# Side chains at the interface between a minibinder and LppJ

The binder, a 66-residue miniprotein, covered a sheet of strands and the adjoining loops on LppJ, a lipoprotein from Mycobacteriaceae. This surface mixed acidic and basic side chains with exposed aromatic rings. Every structure and binding effect described here was predicted by computation, not measured.

Target sequence: MTTGTDMRLRLCAAAAFAVLAAVTGGCSSMSPPPEDTASATPSAQGLPDDQARAQVVDAAKEIAQAANLRVTYATFEWEWCNDQGEPPYHGRVDVAYEVPAGTESAAMAKQVATVAARQPGWAPGPPPGLNPYGEVVHKGGVMAIASVGNYPQRGSLQIFGECRNMTDHRDDSALHDITGEVQNR

Starting binder sequence: MEIPKEPERVSFPGVVIVIQPPFKWPQQKPSDAVLLIYVYLFGVDEFPAPAYRIYIYKDGRVRFVR

Backbone model:
Amino acid sequence: MTTGTDMRLRLCAAAAFAVLAAVTGGCSSMSPPPEDTASATPSAQGLPDDQARAQVVDAAKEIAQAANLRVTYATFEWEWCNDQGEPPYHGRVDVAYEVPAGTESAAMAKQVATVAARQPGWAPGPPPGLNPYGEVVHKGGVMAIASVGNYPQRGSLQIFGECRNMTDHRDDSALHDITGEVQNR
Amino acid sequence: MEIPKEPERVSFPGVVIVIQPPFKWPQQKPSDAVLLIYVYLFGVDEFPAPAYRIYIYKDGRVRFVR
């Protein structure tokens, strides 16, 4: 056997490269602060910003500690739950961790998921209604996925919160560096 | 044709493109999307999150999402 996998997929790179979506939404003119339009009891379907952030950041800290990860970089962001451009959001944490020399990244991802599933409240597999690829665990509606990293000697841990945050975060599209929080636990 | 069962990675200097397998996404799939592509931009640091997400739809539309 011959293993010539010369890429017929080179065009994908060019397409992803040249897709410079022109900034069509230049201006976000929003109403005044929406503070107390509804002074009624908060809806149980909403999850406030602080709680939506905490559920994923705390999960990242817990898994990193339990699996004794050496975190090289960790980020938090608000992510739309789909492509509709409006709430709800979930919090999302992405963690890059070191894979020791001589260890396969995929094998370590399995180990990370196994350790995470043993933590209180965690279980193997995704929450109902989801079926992602990777080494998946969940705690309630919070999902964590360990997988191979995108760089040699790195693994990836992704954490997705519940789709219950109703704040419009379009003005906060930055990735927030939380490496110190996740590493310090 | 072949629908990938696993994420497919294509690497270039400073860029990794990850083509997600259909129906194996970590988010609710938009009803008429057929591909999700993550684009990672690597400089000095190994950024753990994708810089961009690209949805491709049955009708050929492309939606670019940060």

Each trial altered the baseline, meaning the best design up to that point, and was compared with it.

## Binder loops across the target sheet

Trial 1 made the substitution A49Q in a binder loop, where alanine had rested on target D94 and L175. Against the baseline, the variant lost heavily on predicted affinity. It could not be placed reliably on the target, so its contacts were unknown. Glutamine may have been too long for a site that suited a methyl group.

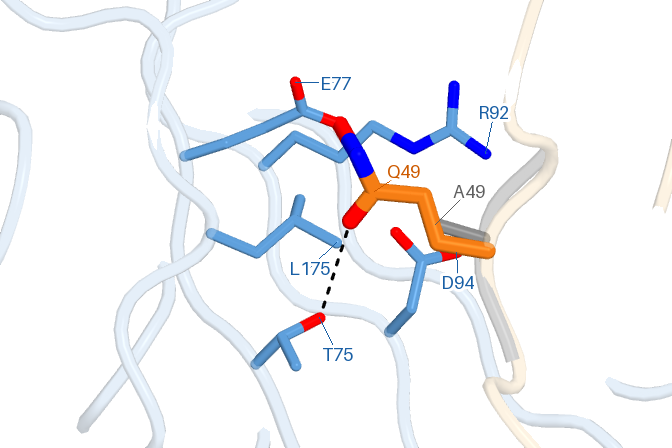
A49Q is shown with the old side chain in gray, the new one in orange, and target T75, E77, R92, D94 and L175 in blue. These views use one predicted model apiece and draw its polar contacts as dashes; the text counts only contacts that most of the models share.

Trial 2 introduced P26I in another loop, where proline had lain against target F160. Our calculations indicated that it was about neutral toward complex formation. Isoleucine met target P128 in a shifted pose. Binder K24 lost its backbone hydrogen bond to target Y133, while binder F23 settled onto target P132, I145 and F160, perhaps offsetting the loss.

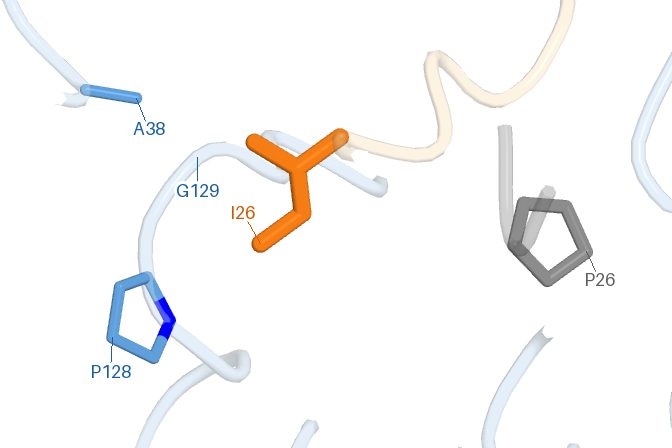
P26I is shown near target A38, P128 and G129, with the old binder laid onto the new pose.

Trial 3 combined V10W, at a strand position without a steady target contact, with P26W, again replacing the proline on target F160. Per the model, binding moved neither clearly up nor down. Binder W10 reached target R10, binder W26 reached target C81, and the pose shifted again. Since both replacements were tolerated, proline seemed dispensable at position 26.

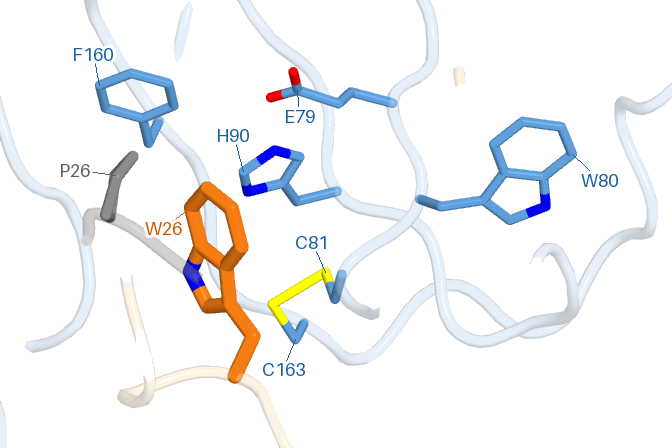
P26W is shown near target W80, C81, H90 and F160, with the old binder laid onto the new pose.

## Around target R154, Y73 and D83

Trial 4 paired the loop substitutions P30V and E46R. The proline had touched target D83, and the glutamate had lain against target Y151 and formed a salt bridge with target R154. With both in place, the target was predicted to be engaged far worse than by the baseline. No dependable pose emerged. Reversing the charge could have turned attraction to target R154 into repulsion, although the proline's share was not separated.

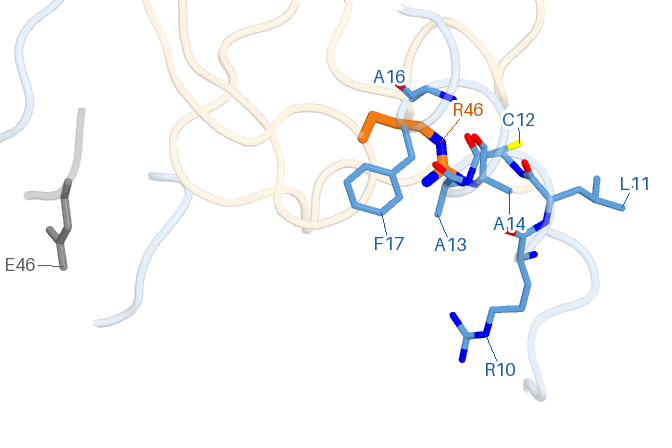
E46R is shown with target R10, L11, C12 and F17, with the variant laid onto the earlier design's pose.

Trial 5 combined the same charge reversal, E46R, with K24L. The loop lysine had contacted target N131, P132 and Y133. When the pair was introduced, modelled binding was weakened. Again the pose was uncertain. Suspicion fell on the shared arginine, but neither trial tested it alone.

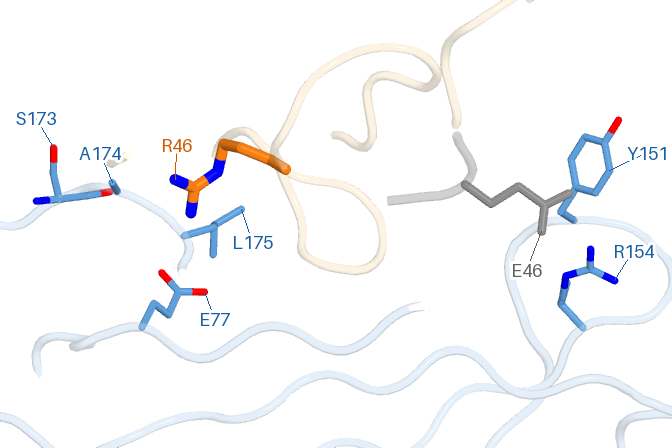
E46R is shown with target E77, Y151, R154 and L175, with the variant laid onto the earlier design's pose.

Trial 6 made F47L, in the loop over target Y73 and L175, and Y55F, on the fourth strand against target D83. Predicted binding improved, and this variant became the baseline. Both residues kept their partners, but the pose shifted. Binder I17 gained target V19 and binder F23 gained target P132 and I145, while binder K24 left target Y133 and binder P26 left target F160. Trimming a ring to leucine and removing a hydroxyl may have let the binder settle differently, though neither change could be credited alone.

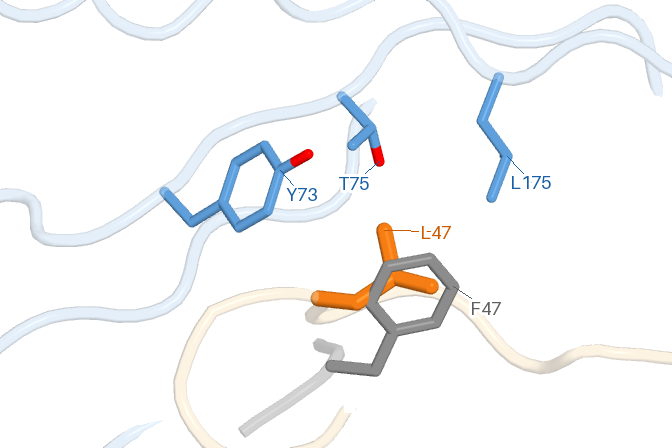
F47L is shown beside target Y73, T75 and L175.

Trial 7 tested E46Y, at a glutamate that now only grazed target T72 and Y73. The variant roughly tied with the baseline on computed affinity. Tyrosine likewise made only glancing contacts, including with target R154. With no salt bridge to lose in this pose, the position apparently did not need its negative charge.

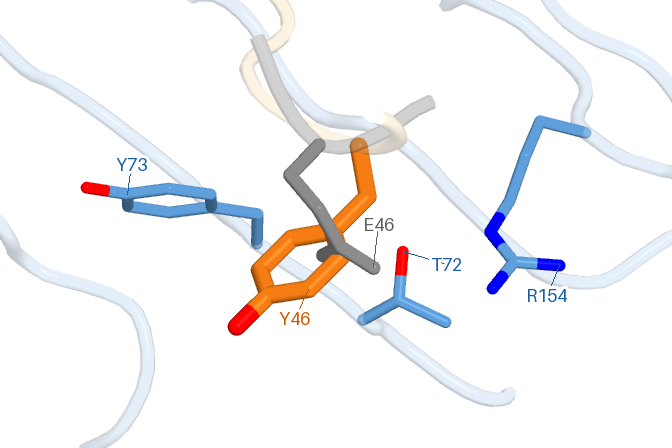
E46Y is shown beside target T72, Y73 and R154.

## The target helix and the patch around F160

Trial 8 placed V39K on the third strand, where valine had touched V19 in the target helix. Our calculations indicated that it strongly disfavored complex formation. The variant had no trustworthy pose. A charge in these nonpolar surroundings could have disrupted either the interface or the binder's own fold.

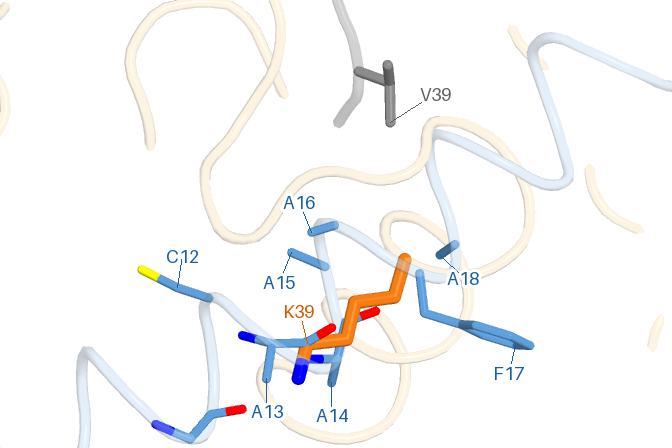
V39K is shown with target C12, A15, F17 and A18, with the variant laid onto the earlier design's pose.

Trial 9 joined the loop substitutions F23N and P50E. The phenylalanine had covered target P132, I145 and F160, and the proline had leaned on target R92. Per the model, binding moved downward. In a shifted pose, the asparagine only brushed target N131 and the glutamate only brushed target L175, without pairing with target R92. Lost nonpolar packing at either site was a plausible cause.

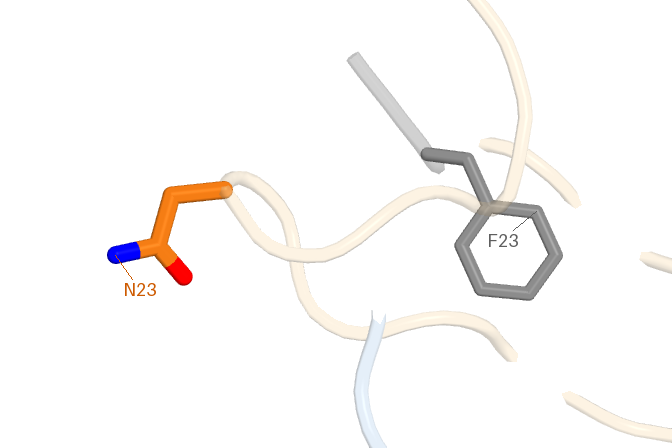
F23N is shown with the old binder laid onto the new pose and no target residue close enough to draw.

Trial 10 made I17L on the second strand, where isoleucine had sat against target A15 and V19. With leucine in place, the target was predicted to be engaged better, and the substitution joined the baseline. Leucine itself held no steady target contact. Binder Y38 gained packing against target R92, while binder V39 and Y52 lost contacts with the helix. These changes did not clearly explain the gain.

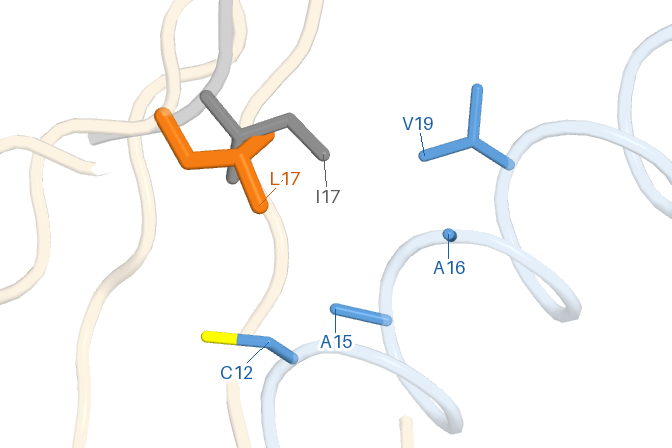
I17L is shown beside target C12, A15, A16 and V19.

## The target's H90 pocket and acidic strand

Trial 11 combined W25V and R53N. The loop tryptophan had nestled among target C81, H90, L130, M143, F160 and C163, and the fourth-strand arginine had formed salt bridges with target E77 and E79. When both were introduced, computed binding was greatly weakened. The pose shifted, valine reached only target H90, F160 and C163, and asparagine offered just a hydrogen bond to target E79. A half-filled pocket and lost charge pairing could each have contributed.

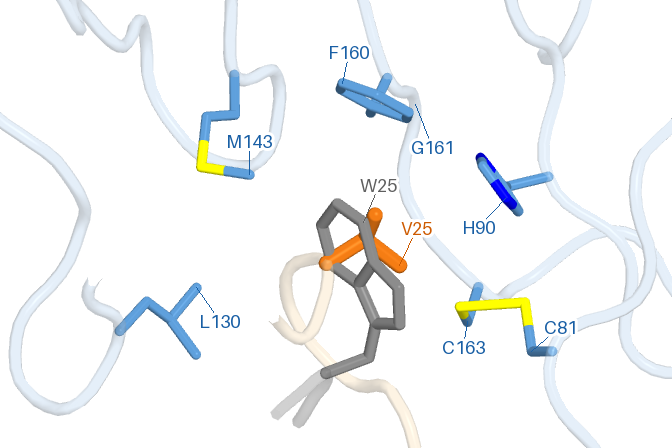
W25V is shown among target C81, H90, L130, M143, F160 and C163.

Trial 12 paired W25Y, in that same pocket, with F64V, at a fifth-strand position lacking a steady target contact. Predicted binding worsened. Tyrosine hydrogen-bonded to target H90 but no longer reached target M143 or F160, while valine touched target A22. The larger indole ring probably filled the pocket better, although F64V may also have mattered.

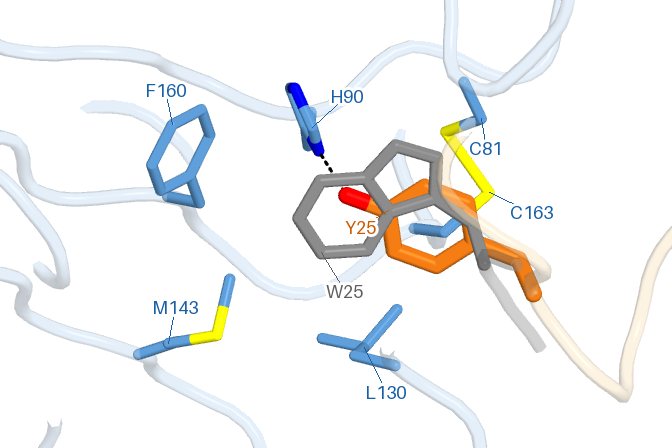
W25Y is shown among target C81, H90, L130, M143, F160 and C163.

Trial 13 tested R53M alone, replacing the arginine that bridged target E77 and E79. Against the baseline, the variant lost by a wide margin on predicted affinity. Methionine still lay against target E79 but formed no salt bridges. Because it preserved much of arginine's length, the missing charge was the likely cause.

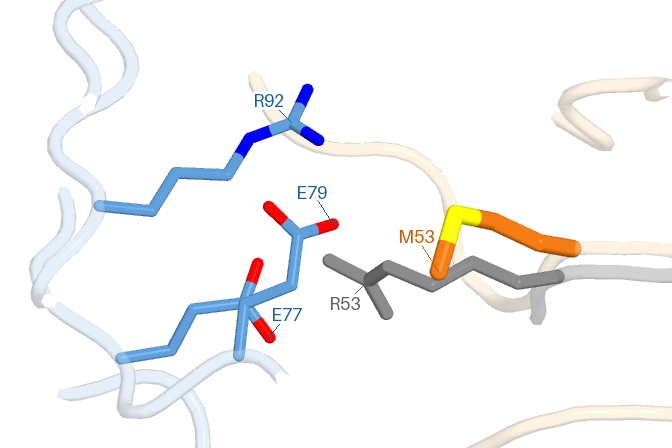
R53M is shown beside target E77, E79 and R92.

Trial 14 made R53K at the same acidic site. Our calculations indicated that it was essentially neutral toward complex formation, and the baseline kept arginine. Lysine maintained the salt bridges to target E77 and E79, although the pose shifted and binder F23 lost contacts as binder K24 and P26 gained them. Set beside methionine, this suggested that positive charge mattered more than arginine's particular shape, even with target R92 nearby.

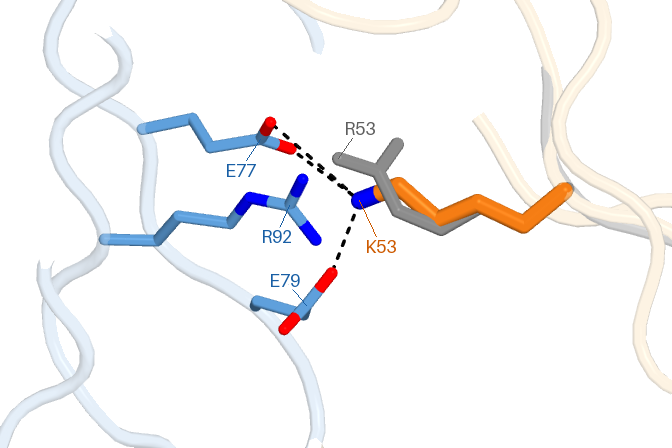
R53K is shown beside target E77, E79 and R92, with the old binder laid onto the new pose.

## The binder loop beside target Y151

Trial 15 combined F42L and D45G. The phenylalanine had rested on target Y151, and the aspartate had skimmed target Y73. Per the model, binding moved upward, and both substitutions were kept. The new residues retained those contacts, while binder Q28 gained target P88 and binder V39 regained target V19. A smaller nonpolar side chain and a flexible glycine may have eased the loop's fit, but their effects were not separated.

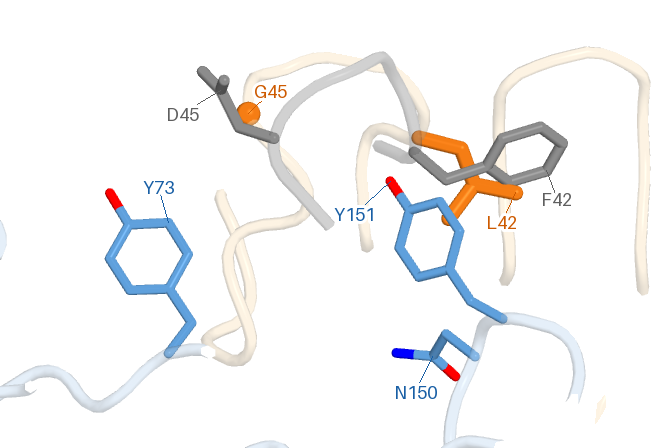
F42L and D45G are shown beside target Y73, N150 and Y151.

## The interface as a whole

The best design of the series carried I17L, F42L, D45G, F47L and Y55F. It ranked far above the start in predicted binding, and its interface was modelled with confidence.

Best binder sequence: MEIPKEPERVSFPGVVLVIQPPFKWPQQKPSDAVLLIYVYLLGVGELPAPAYRIFIYKDGRVRFVR

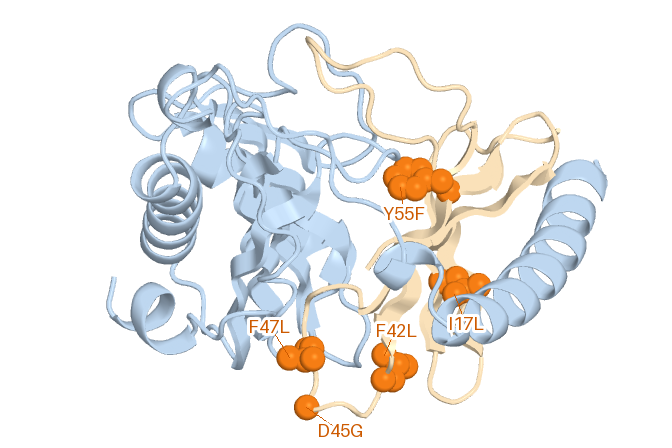
The whole complex is shown with the target in pale blue, the binder in pale orange, and side chains that differ from the start as orange spheres.

The predictions most clearly favored a positive side chain, arginine or lysine, at binder position 53, facing target E77 and E79. They also favored large aromatic residues on the patch around target F160, namely tryptophan at binder position 25 and phenylalanine at 23, although that evidence came from paired substitutions. Elsewhere on the binder, they preferred a small residue at 49, a nonpolar one at 39 and leucine at 17. Leucine at 47 with phenylalanine at 55, and leucine at 42 with glycine at 45, were favored as pairs. Position 26 tolerated larger nonpolar residues.

The predictions argued against removing the binder's charge at 53, lengthening 49 to glutamine or putting lysine at 39. Less conclusively, they disfavored arginine at 46, smaller side chains at 25, and polar replacements at 23 and 50.